# Sequence variants of a nanobody designed against a halobacterial phage repressor

The target was the phage repressor protein from Halobacteria.

Target sequence: MVKRVKWLSKIDYFIFEFFDDHDIEVSPKVLAANIGYDAGYAGKRLRALSTSGLLQQNENDLYELSDLGREFLAGDLATDEVEALDPSEQ

Starting nanobody, numbered sequentially rather than by an antibody scheme: ELQLVESGGGLVQAGGSLTVSCAASGFNLFLYIMGWSRQAPGKERELVAYIDFLGDLNYEDTVKGRFTISRDNAKNTLYLQMNSLKPEDTAMYYCARLSELTRVPTYWGQGTQVTVSG

Co-folded model of the target and the binder:
């Protein structure tokens, strides 16, 4: 059975692949260019993923994986645990 | 340590059914396009089925209606249920992870042998 995390958008999957491939700090503009999306929309999703705790934003407005984000990418969070991170319920 | 480990292969009579499994570790299956490739003796490896992170399914024409790809995100496991098996389905079956951007397999396991005797 295929289950989706309901609060994740399609762009979020490309964002996760980017950070899985490139464990670095990145601006919304550079991320957007790498995944082929609008920088404004990418920025909105980067903020949402930061609110969820899967990413974190540093003092230079760059985004990076959090420790929880690394657990997520490593397969150590179940789908329902990720559902519970919904940034709209912060 | 990313790993893909296939299992469940074996010998089956033509017309029979078999399900192969792929246990993944080191990443979440639901983040990626996951698929099954097969390689028969003397032939090129071919992608026979895949499922993407949106749940969209794709099948090679020769297996449509007979094979069903699925995954269990809670177990981080990919499945291929094969029905109405033919001797032509005899091959080593490989679980594959494809890049979402390039659609090219970037990781695969060591495979599980499926042999269909007729």
């Amino acid at each position: 059975m295929v289950k989706r995390v309901k609060w994740l958008s399609k762009i979020d999957y490309f964002i996760f692949e980017f950070f899985d491939d490139h464990d670095i700090e990145v601006s919304p503009k550079v991320l957007a260019a790498n995944i082929g999306y609008d920088a404004g929309y990418a920025g909105k999703r980067l903020r949402a993923l930061s609110t969820s705790g899967l990413l974190q934003q540093n003092e230079n407005d760059l985004y990076e994986l959090s420790d929880l984000g690394r657990e997520f990418l490593a397969g150590d969070l179940a789908t329902d645990e990720v559902e519970a991170l919904d940034p709209s319920e912060q | 340590e990313l790993q893909l480990v296939e299992s469940g292969g074996g010998l089956v009579q033509a017309g029979g059914s078999l399900t192969v499994s792929c246990a993944a570790s080191g990443f979440n299956l639901f983040l990626y396009i996951m698929g099954w490739s097969r390689q028969a003796p003397g032939k090129e490896r071919e992608l026979v089925a895949y499922i993407d992170f949106l749940g969209d399914l794709n099948y090679e024409d020769t297996v449509k209606g007979r094979f069903t790809i699925s995954r269990d995100n809670a177990k981080n496991t990919l499945y291929l249920q094969m029905n109405s098996l033919k001797p032509e389905d005899t091959a080593m079956y490989y679980c594959a992870r494809l890049s979402e951007l390039t659609r090219v397999p970037t990781y695969w396991g060591q495979g599980t042998q499926v042999t269909v005797s007729g």

All structures and all effects of mutations were inferred from computational predictions, not measured.

Step 1. With Y32K, predicted association with the target deteriorated relative to the starting design, which remained the reference. In CDR1, Y32 had rested against target E17 and hydrogen-bonded to target D20. Lysine might seem suited to these acidic residues, but no reliable complex was obtained, suggesting that the ring mattered more than a complementary charge.

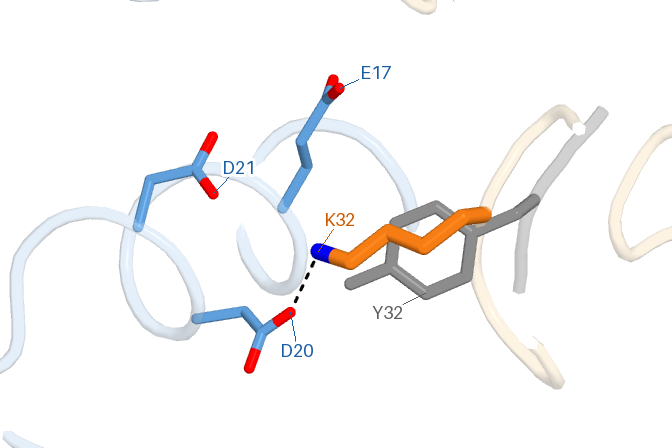
Y32K beside target E17, D20 and D21, with the old side chain gray, the new one orange and target residues blue. These views use one predicted model apiece and draw its polar contacts as dashes; only those that persist from model to model count as bonds in the text.

Step 2. F30G was predicted to come out about level with the reference and was not kept. This CDR1 phenylalanine had contacted target V5 and F72, whereas glycine only grazed target Y13. New contacts with target L73, a backbone hydrogen bond from binder N28 and packing from binder L31, may have offset the loss.

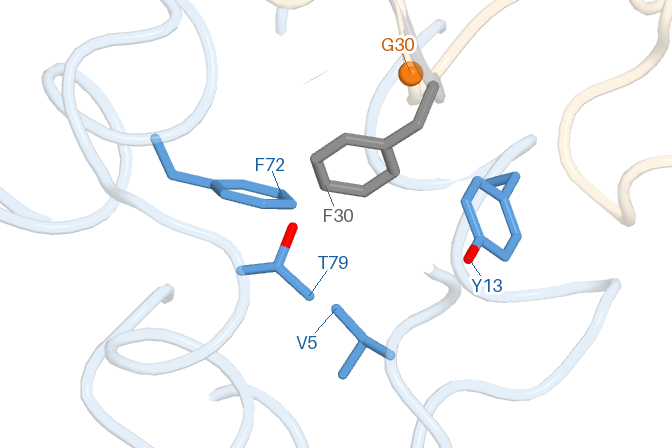
F30G beside target V5, Y13, F72 and T79.

Step 3. Together, Y32F, I51F and L101I hurt predicted binding. Originally, Y32 had contacted target E17 and D20, I51 in CDR2 target V2, and L101 in CDR3 target F14. The variant could not be placed reliably, and no single mutation could be blamed.

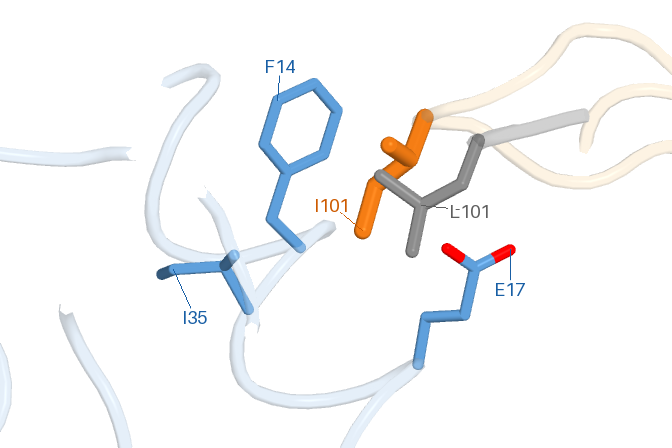
L101I beside target F14, E17 and I35.

Step 4. With F27N in CDR1, modelled association weakened. F27 had made a backbone-to-backbone hydrogen bond with target A74. Asparagine could in principle do the same, yet the binding mode became uncertain, so the ring may have helped shape the loop.

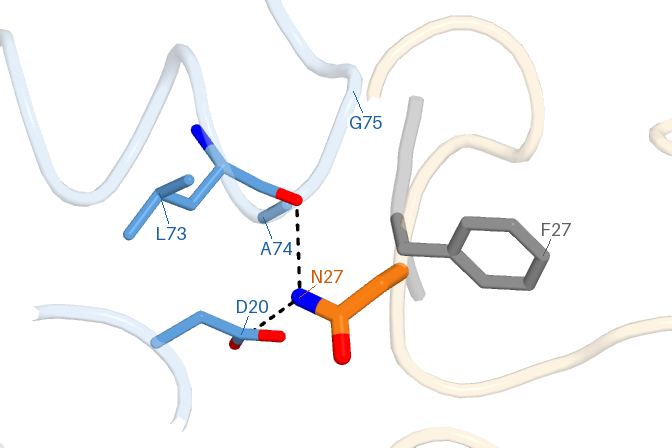
F27N beside target D20, L73, A74 and G75.

Step 5. N28S came out behind the reference in the predictions. N28, in CDR1, had hydrogen-bonded to the backbone of target F72 and lain against target G75. Serine gave no dependable complex, perhaps because it was too short to reach them.

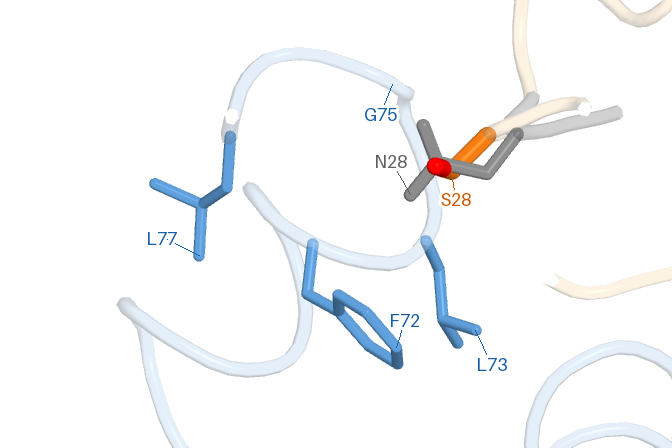
N28S beside target F72, L73, G75 and L77.

Step 6. F27L impaired predicted binding. Leucine preserved hydrophobic character, but the arrangement that included the backbone bond to target A74 was no longer modelled with confidence. Hydrophobicity alone appeared insufficient.

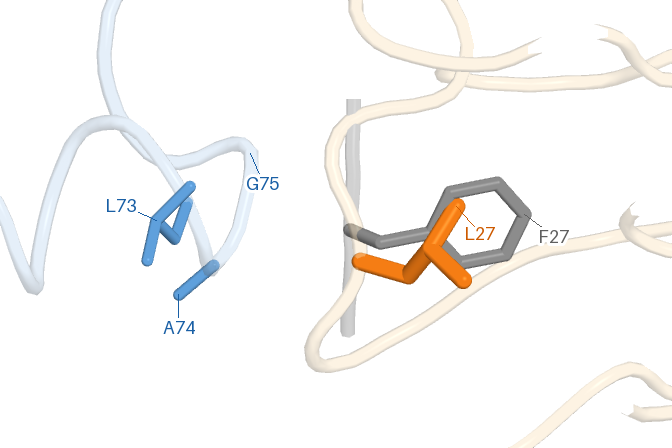
F27L beside target L73, A74 and G75.

Step 7. With F27V, computed association deteriorated, and no clear binding mode emerged. Valine is smaller than phenylalanine and branches close to the backbone, so it may have supported the loop poorly beside target A74.

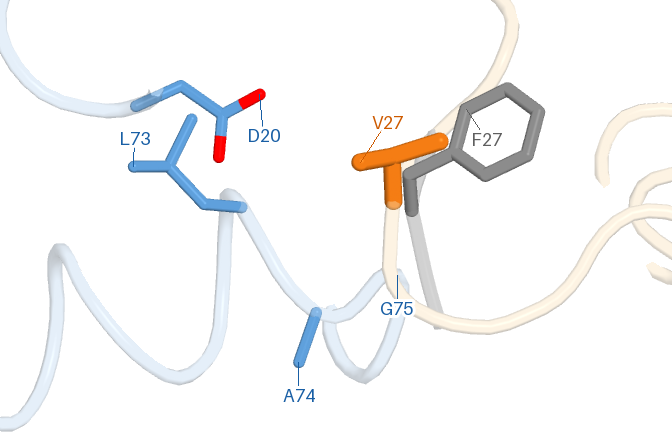
F27V beside target D20, L73, A74 and G75.

Step 8. F27I was predicted to fall behind the reference. Although larger than valine, isoleucine also left the complex uncertain. The series suggested a need for the bulk or flat ring of F27, which its backbone bond to target A74 did not itself explain.

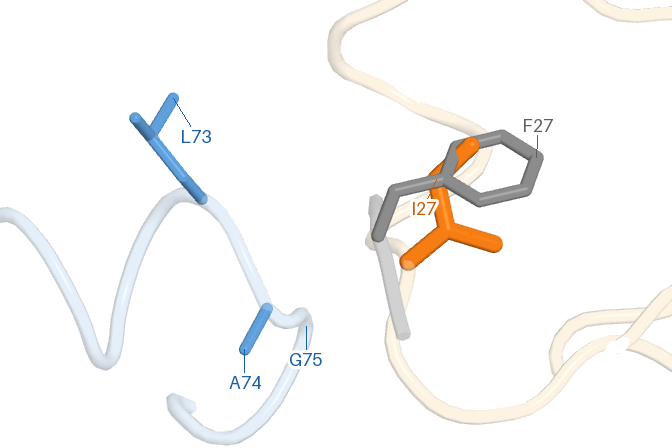
F27I beside target L73, A74 and G75.

Step 9. Combined, F30G, L57T and E100G helped predicted binding, and this variant became the reference. In CDR3, G100 gave up packing against target F14 and E17 but kept a backbone hydrogen bond to E17, no longer placing a negative charge beside it. G30 shed its contacts with target V5 and F72, while position 57 in CDR2 made no persistent contact before or after. Binder N28 and L31 gained contacts with target L73, and binder L54 with target K10. Relief of charge repulsion was plausible, but this step did not separate the mutations.

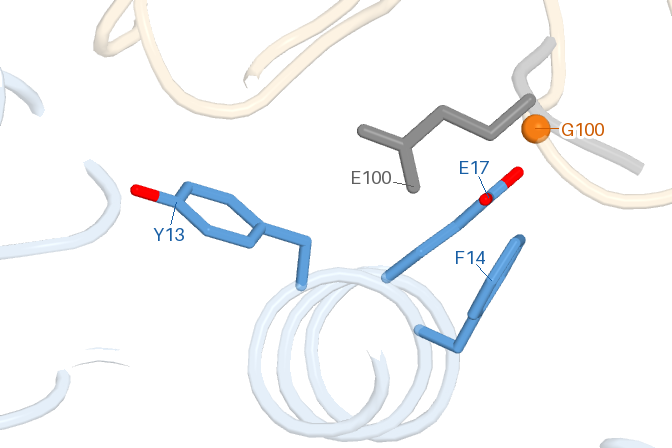
E100G beside target Y13, F14 and E17.

Step 10. With N28R, predicted association improved, and the mutation was carried forward. Arginine kept the contacts with target L73 and G75, and packed against target F72 instead of bonding to its backbone. It also hydrogen-bonded to target T79 and the backbone of target L77. This longer reach probably outweighed the loss of contact between binder L54 and target K10.

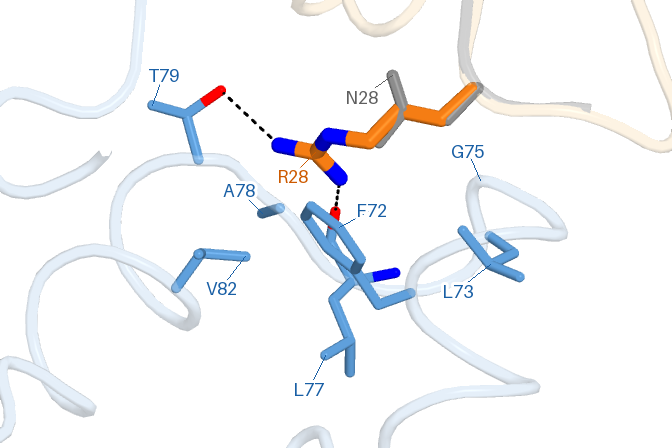
N28R beside target F72, L73, G75, L77 and T79.

Step 11. L101A was computed to trail the new reference. Leucine had packed against target F14, E17 and I35, with a backbone hydrogen bond to E17, whereas alanine only brushed F14 and E17. Binder S99 also lost its bond to target E17. A methyl group was probably too small to cover this largely hydrophobic patch.

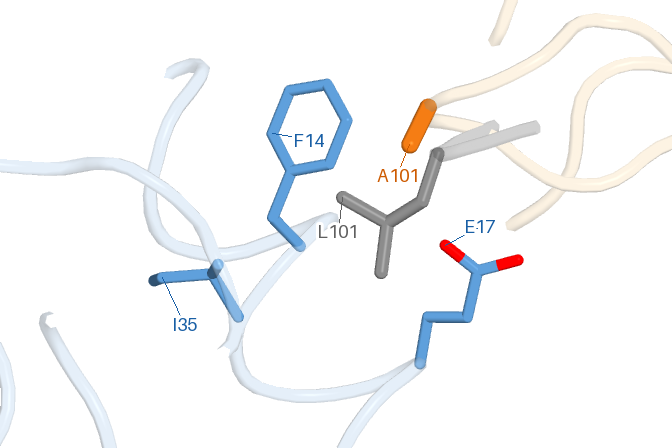
L101A beside target F14, E17 and I35.

Step 12. Together, R28N, G100E and L101S greatly hurt predicted binding. N28 lacked the arginine's contacts with target F72, L77 and T79, and E100 regained packing but returned a negative charge beside target E17. S101 hydrogen-bonded to target E17 but left target F14 and I35, and binder S99 lost its bond. Any of the three mutations could have contributed.

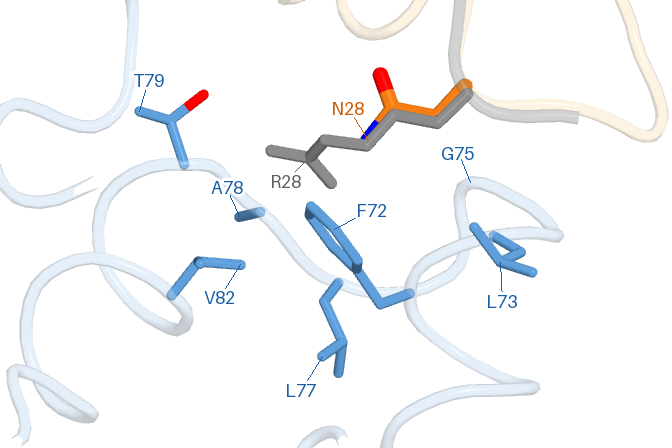
R28N beside target F72, L73, G75, L77 and T79.

Step 13. With G100E alone, modelled association deteriorated sharply. Glycine had bonded through its backbone to target E17, whereas glutamate gave no reliable complex. This supported a role for E100G in step 9, probably through reduced repulsion from target E17, although glycine's size or flexibility could also have mattered.

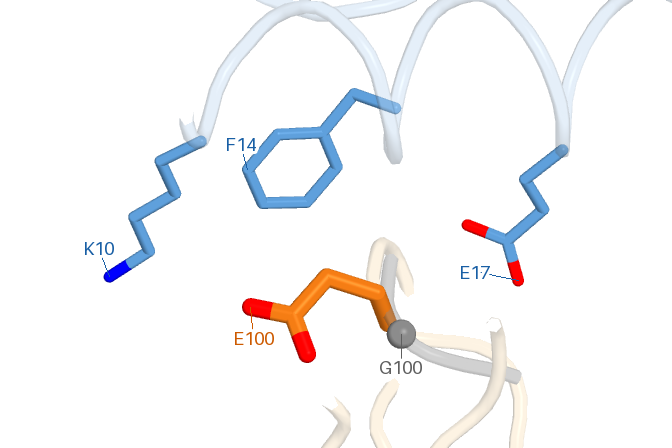
G100E beside target K10, F14 and E17.

Step 14. F53I came out far behind the reference in the predictions. In CDR2, F53 had lain against target K10, Y13 and F14, and with isoleucine the binder's placement became uncertain. A branched aliphatic chain presumably fitted the two aromatic target residues less well than a flat ring.

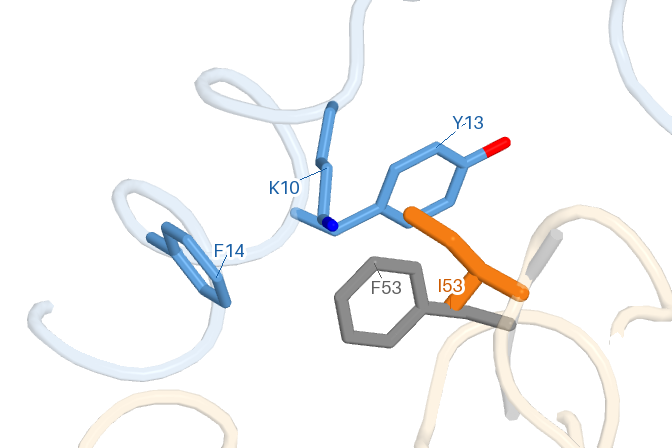
F53I beside target K10, Y13 and F14.

Step 15. R28Y weakened predicted binding. Tyrosine retained packing against target F72 and the backbone bond to target L73, but lost the contacts with target G75, L77 and T79. Bulk apparently could not replace arginine's flexible reach and multiple hydrogen-bond donors.

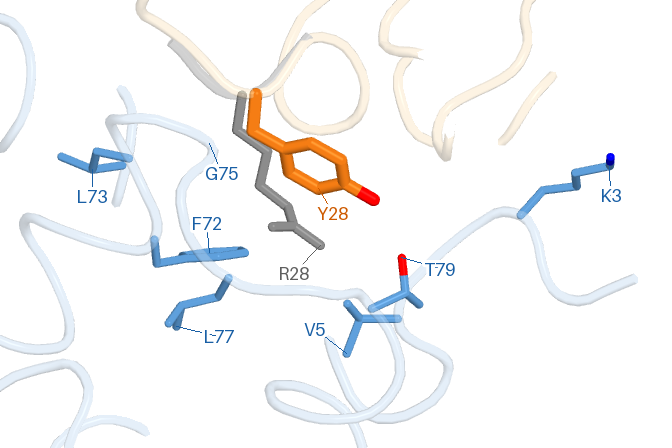
R28Y beside target F72, L73, G75, L77 and T79.

Step 16. With S99N in CDR3, computed association declined. Serine had hydrogen-bonded to target E17, whereas asparagine made only glancing contact with target E17 and D21. The larger amide may have fitted this part of the loop poorly.

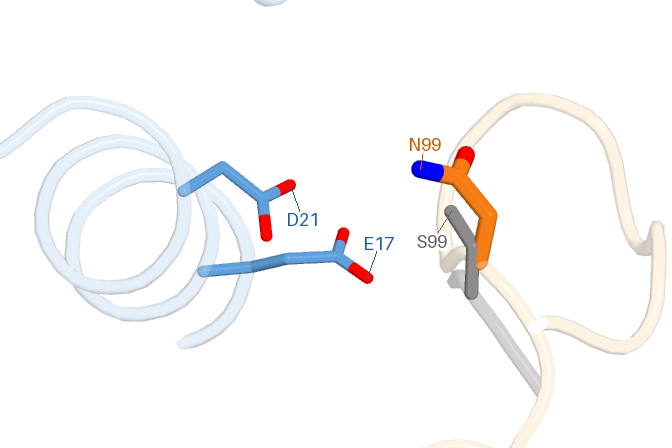
S99N beside target E17 and D21.

Step 17. F27S was predicted to fall far behind the reference, and it yielded no trustworthy complex. In the reference, F27 only skimmed target L73, A74 and G75, so direct contacts did not explain so large an effect. A role in supporting CDR1 again seemed likely.

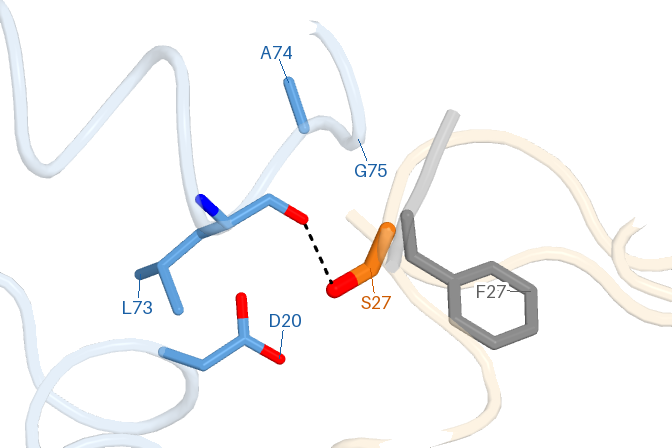
F27S beside target D20, L73, A74 and G75.

Step 18. Y32F alone greatly helped predicted binding and was retained. Tyrosine's hydrogen bond to target D20 gave way to packing against target E17 and D20. Binder L54 regained contact with target K10, while binder S99 lost its bond to target E17. Removing the hydroxyl may have let the ring settle better, at a lower cost in desolvation. The loss in step 3 therefore probably reflected the accompanying mutations or the earlier sequence background.

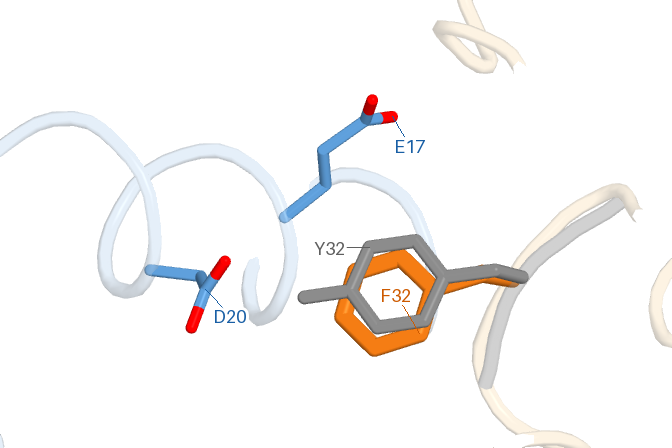
Y32F beside target E17 and D20.

The best design overall was that of step 18, which carried N28R, F30G, Y32F, L57T and E100G. It was predicted to bind far better than the starting design, and its interface was modelled with confidence.

Final sequence: ELQLVESGGGLVQAGGSLTVSCAASGFRLGLFIMGWSRQAPGKERELVAYIDFLGDTNYEDTVKGRFTISRDNAKNTLYLQMNSLKPEDTAMYYCARLSGLTRVPTYWGQGTQVTVSG

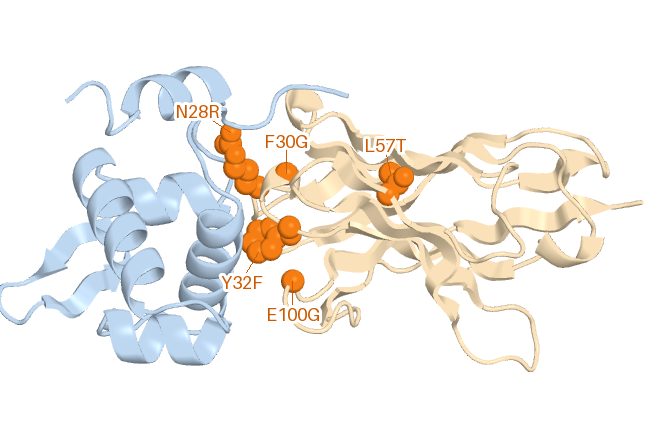
The final complex, with the target pale blue, the binder pale orange and side chains that differ from the start shown as orange spheres.

Overall, the predictions favored a binder that engaged three parts of the target. Around target F72 to T79, they favored arginine at binder position 28, long enough to donate hydrogen bonds to target L77 and T79, with binder L31 bridging target Y13, F72 and L73. Over target K10, Y13, F14 and I35, they favored hydrophobic cover from an aromatic F53, a sizeable aliphatic L101 and the accompanying L54. At the acidic target pair E17 and D20, they favored phenylalanine at binder position 32 and glycine at 100, alongside a salt bridge from binder R97 to target D20. Binder L31, L54 and R97 were never varied, so their roles rested on modelled contacts alone.

The predictions also favored keeping binder F27 and S99, although neither was a principal contact in the final complex, whereas the ring at position 30 was dispensable. They disfavored glutamate at 100, lysine at 32, asparagine at 99, non-aromatic replacements at 27 or 53, a small side chain at 101, and serine, asparagine or tyrosine in place of arginine at 28.